The target is a bacterial transcriptional regulator of the XRE family.

Target sequence: MSEQKPIVSSIQIKFGRAIQQRRKELNLTQENLAHRTGLDRTYIANIETGKINISLRNIEKLAKGLSISLSDLFKNCALDGEPSQD

Starting binder sequence: EEEEEEEEEEELEREIRELQRRFEELYRFVVSRGLANEYLENFYEMKQLFFARDDEELAELSEEDRLEYLRLKRRAYREFLEVFREEVRRELR

All structures and binding effects here are computed predictions, and none has been measured in an experiment.

What happens when the binder takes N42F, K73T and E87D together? Predicted binding is greatly reduced. In the starting design, N42 in helix 2 touches target I11 and hydrogen-bonds to target K14 and the A78 backbone, bonds a phenylalanine side chain cannot make. In helix 3, K73 rests against target L56 and E87 grazes target K75. The variant cannot be placed reliably, so its contacts are unknown.

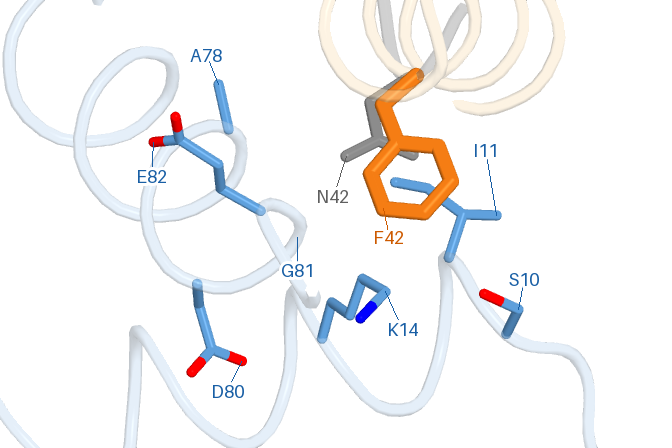
N42F near target I11, K14 and A78, with the old side chain gray, the new one orange and target residues blue. Here and below, any dashes link polar atoms that lie close in one sampled model; a bond that most other predictions lack is treated as absent in the text.

How does the binder fare with Y39M, M46F and K73F? It is far inferior by the score. Methionine at 39 only brushes target A78 and L79, which the tyrosine covered. F46 keeps target I11, F74 and C77 but loses A78, while F73 still meets target L56. A rigid ring may fit position 46 less well than flexible methionine.

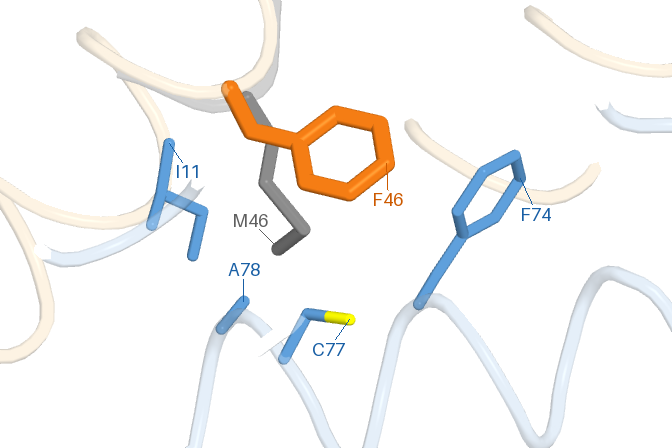
M46F among target I11, F74, C77 and A78.

What about M46K, L49E and F51L, all in helix 2? They are expected to reduce affinity sharply, and no dependable pose emerges. Binder M46 and L49 both lay against target I11, and F51 against target L56 and F74. Putting two charges against this greasy surface is a plausible cause.

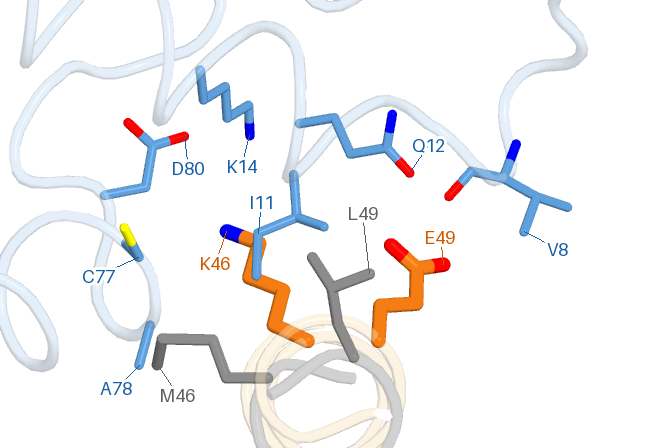
M46K and L49E near target I11, Q12 and C77.

What do F50M and L72Q do? Predicted binding is reduced. The binder's F50 ring reached target F15, I59 and F74, whereas methionine reaches only I59. L72 lay along target L56, R57 and E60, and polar glutamine merely skims the last two. Both swaps give up nonpolar contact, so either could be responsible.

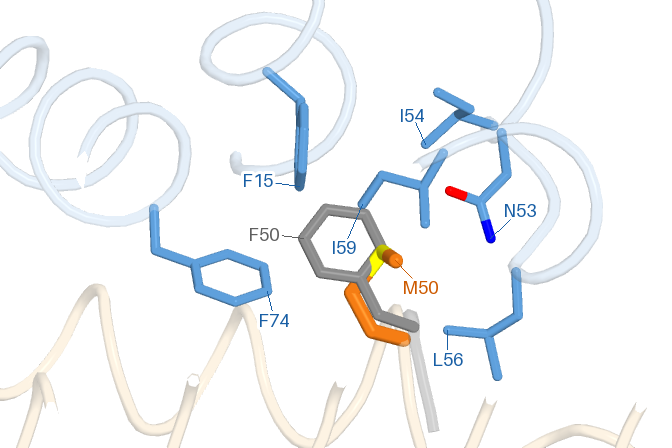
F50M near target F15, I59 and F74.

Where do F51Y, R53I and F80W lead? The variant ranks far lower, with no trustworthy pose. Binder F51 and F80 both touched target F74, and enlarging both rings may crowd it. Isoleucine at 53 also cannot make the arginine's hydrogen bond to the backbone of target I54.

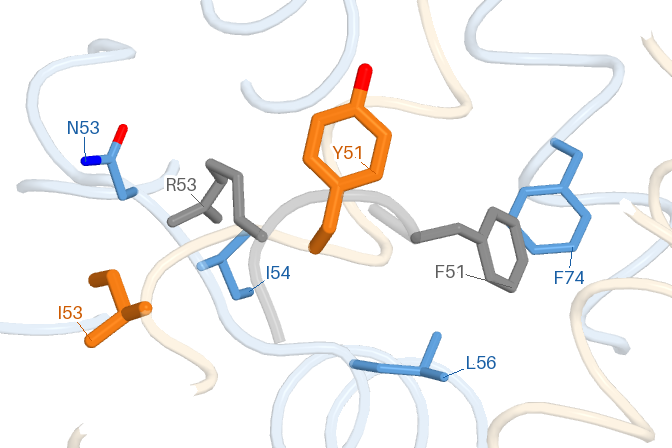
R53I and F51Y near target N53, I54, L56 and F74, with the variant laid onto the earlier design's pose.

What follows from N42W, L61D and Y69D? Expected affinity falls steeply. Binder W42 lies against target S10, I11 and K14, but the asparagine's hydrogen bonds and its contact with target A78 are gone. D61, in a loop, loses a faint contact with target R57. D69 forms a salt bridge with that arginine where the tyrosine leaned on it, which evidently does not offset the losses.

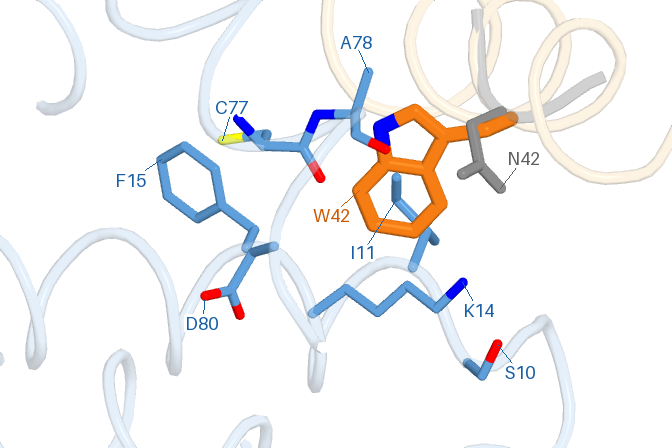
N42W near target S10, I11, K14 and A78.

How about L61I with F80E? Predicted binding drops greatly, and the model finds no convincing placement. Binder L61 had only a glancing contact with target R57, and isoleucine is chemically similar. The likelier cause is F80E, which replaces a ring against target F74 with a carboxylate.

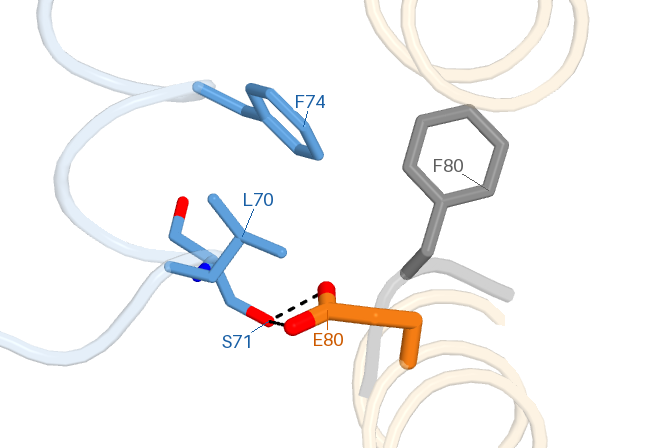
F80E near target L70, S71 and F74.

What is the effect of S32E and R53A? Predicted binding is essentially unchanged, and the starting design stays the best so far. Binder position 32, in helix 1, has no lasting target contact either way. A53 gives up the contact with target N53 and the hydrogen bond to the target I54 backbone, suggesting that these contribute little.

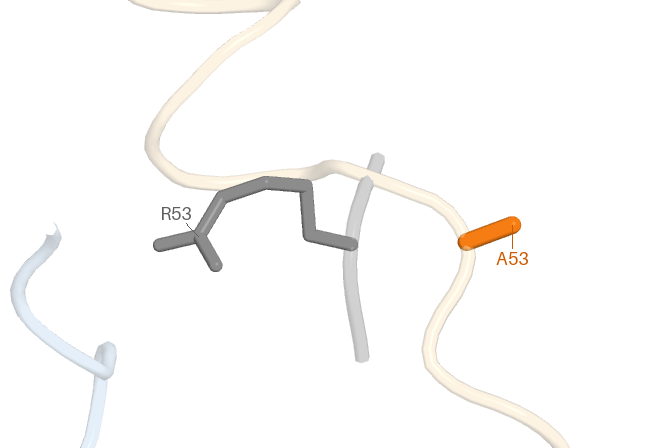
R53A, with the old binder laid onto the new pose and no target residue close enough to be drawn.

What comes of F50E with E79H? The pair is expected to reduce affinity greatly, and the pose becomes uncertain. Binder E79 hydrogen-bonded to both the side chain and backbone of target S71. F50 sat among target F15, I59 and F74, where a charge would probably give up water with little in return.

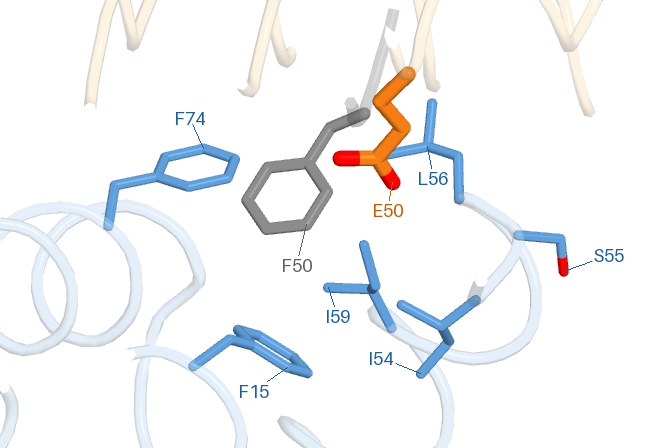
F50E near target F15, I59 and F74, with the variant laid onto the earlier design's pose.

How do F43M, L72F and E79D compare? This variant is inferior by the score. Binder M43 keeps the contact with target A78, and F72 holds target L56 and E60 while trading R57 for L70. The shorter D79 hardly reaches target S71 and makes neither hydrogen bond. Any of these changes could contribute.

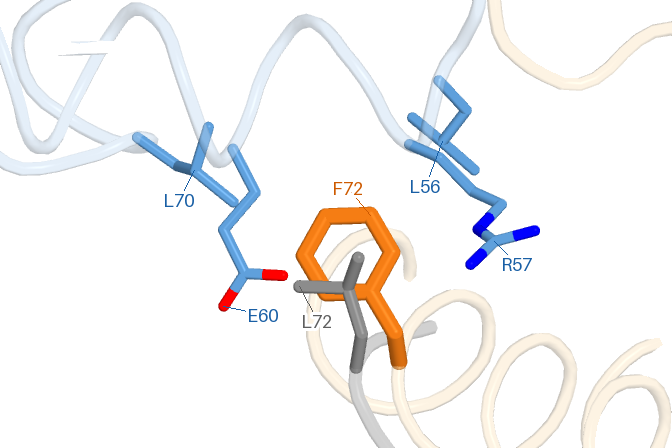
L72F near target L56, R57, E60 and L70.

And N42D, E79S and F80I? Predicted binding is reduced. Binder D42 gains a salt bridge with target K14, but unlike asparagine it cannot donate a hydrogen bond to the target A78 backbone. S79 touches target S71 and F74 without hydrogen bonding, and I80 still meets target F74, though with a smaller side chain.

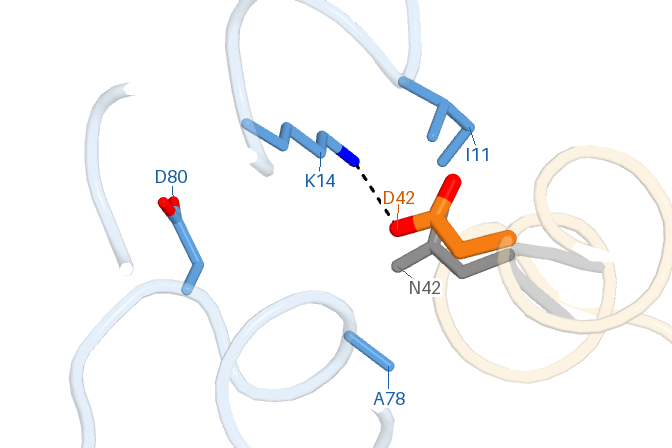
N42D near target I11, K14 and A78.

What if the swaps are F51L and V83Q? Expected affinity declines. Binder L51 retains target L56 but no longer reaches F74, and neighbouring F50 loses that ring too. Q83 scarcely meets target S71 and K75, against which valine sat. Thinner nonpolar cover around target F74 may explain the decline.

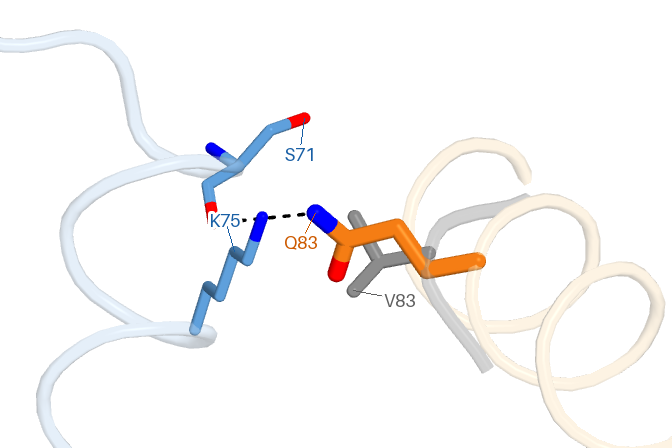
V83Q near target S71 and K75.

What happens with F43I and K73V? Predicted binding is much reduced. Binder I43 only grazes target A78, while V73 still touches target L56. Binder N42 loses its hydrogen bond to the target backbone and L49 leaves target I11, although binder E57 gains a salt bridge with target R57. Both new residues are beta-branched, which helices tend to disfavor, so they may disturb their neighbours.

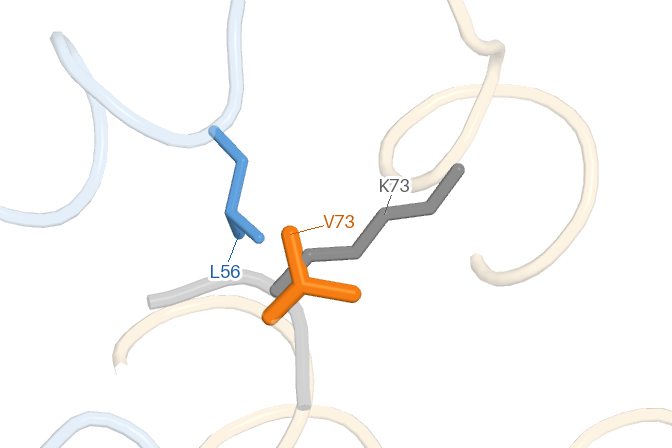
K73V beside target L56.

What do E68D and E79A bring? Predicted binding is improved, and this becomes the best design so far. Binder position 68 makes no lasting target contact before or after. A79 sits against target S71 in place of the glutamate's two hydrogen bonds. Alanine suits a helix and costs little to shield from water, which may outweigh those bonds, though neither swap is tested alone.

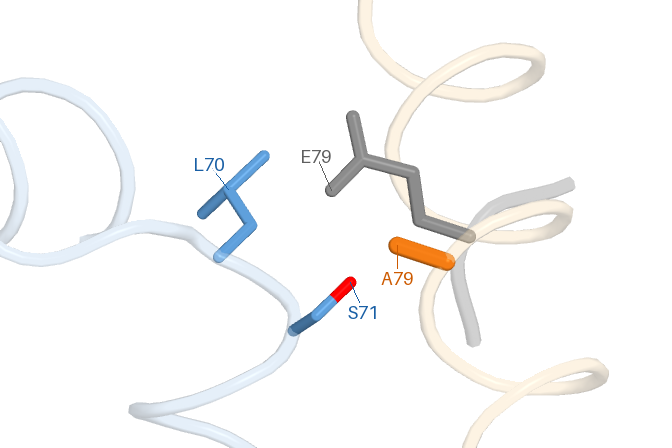
E79A near target L70 and S71.

On that design, what about E45W, L49R and E87Q? They are expected to enhance affinity, and all three join the best design so far. Binder W45 offers target I11 a broad ring where glutamate offered a charged chain. R49 only brushes target I11, Q12 and N53, a looser contact than leucine had with the first two. Q87 keeps the contact E87 makes with target L79 in the preceding design, and binder F50 gains target I54. Better nonpolar cover is a plausible reason, but the credit cannot be divided.

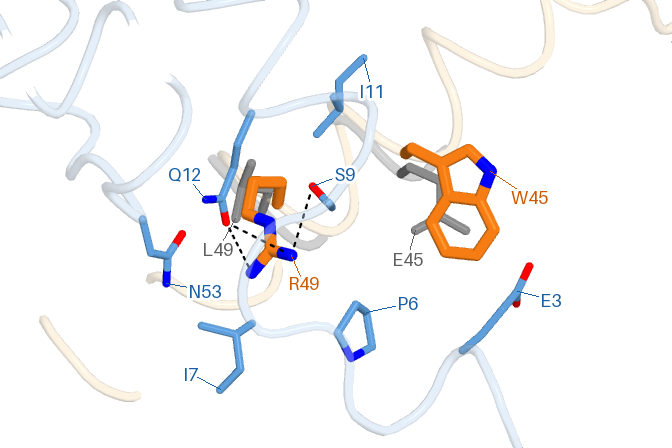
L49R and E45W near target I11, Q12 and N53.

How does this five-swap design respond to N42T and F51Y? Predicted binding falls sharply, and the pose shifts. Binder T42 keeps only target I11, losing K14, A78 and the backbone hydrogen bond. Y51 comes away from target L56 and F74, perhaps because its hydroxyl suits them poorly. Binder Y39 also loses its hold on the target loop at G81 and E82.

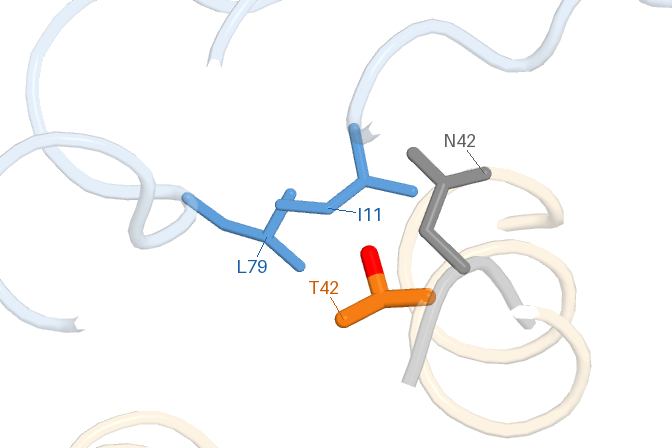
N42T near target I11 and L79, with the old binder laid onto the new pose.

Where do F51T, R53L and D54L leave the binder? Far behind the best design so far, by the score. Small, polar T51 reaches neither target L56 nor F74, and L53 just skims target N53. L54 makes a new contact with target L56, but apparently cannot stand in for the missing ring.

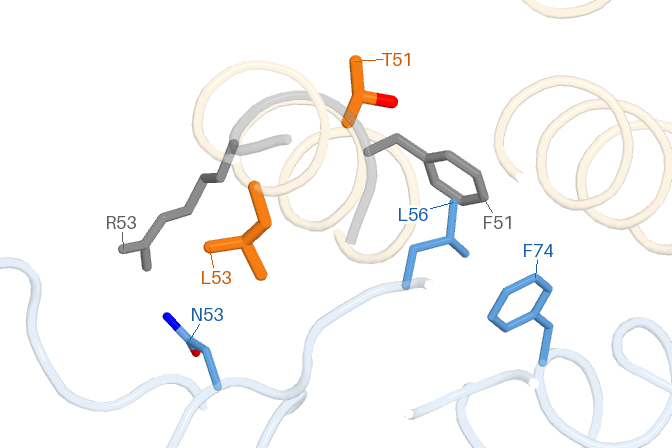
R53L and F51T near target N53, L56 and F74.

What results from M46L, R49D and R90Q? Expected affinity is greatly reduced. Binder L46 touches target I11 and F15 but loses F74, C77 and A78, possibly for want of methionine's reach. D49 remains at the fringe, near target V8, Q12 and N53, and Q90 loses faint contacts with target L79, E82 and Q85. Binder N42 also loses its hydrogen bond to the target A78 backbone.

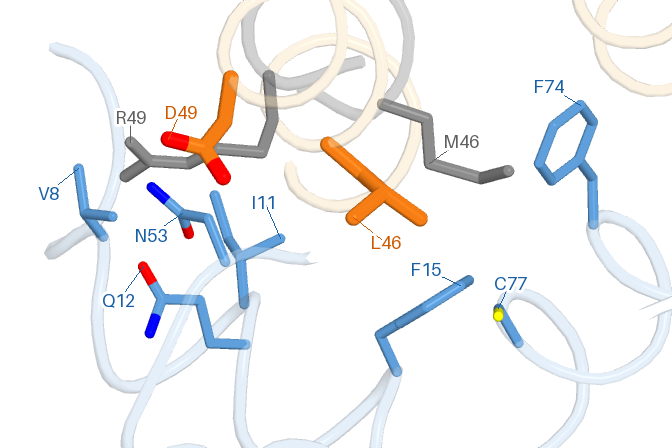
M46L and R49D near target I11, Q12, F15, F74 and C77.

The best design overall carries E45W, L49R, E68D, E79A and E87Q. Its predicted binding is far better than the start's, and its interface is modelled with confidence.

Final binder sequence: EEEEEEEEEEELEREIRELQRRFEELYRFVVSRGLANEYLENFYWMKQRFFARDDEELAELSEEDRLDYLRLKRRAYRAFLEVFREQVRRELR

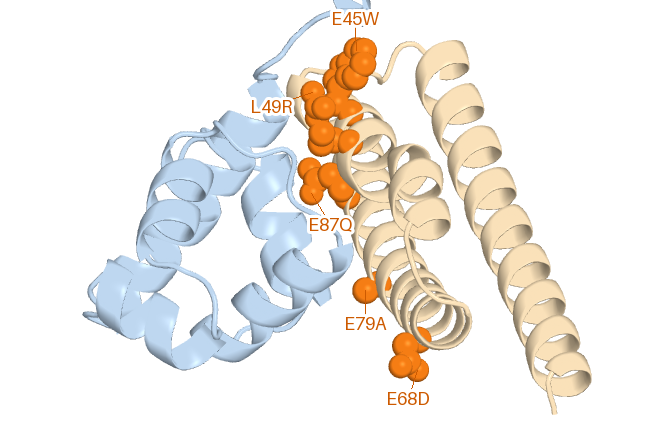
The whole final complex, with the target pale blue, the binder pale orange and side chains that differ from the start as orange spheres.

So what does this target want from a binder? The predictions favor a nonpolar face on helices 2 and 3, though every variant combines swaps and single-position lessons remain inferences. Binder M46 spans target I11, F74, C77 and A78. Phenylalanine is favored at binder 50, against target F15 and I59, and at 51 and 80, against target F74. Binder L72 covers target L56, and V83 meets target S71 and K75.

Around this core, the predictions favor asparagine at binder 42 for its backbone hydrogen bond, with rings at 39 and 43 near target L79 and A78. Binder R75 pairs with target E60 throughout the starting and final models, but is untested. Tryptophan at 45 and alanine at 79 accompany the predicted gains, while binder 53 appears to tolerate a small residue. The predictions argue against charges at 46, 50 and 80, against replacing the ring at 51, and against counting on a new salt bridge to repay lost contacts.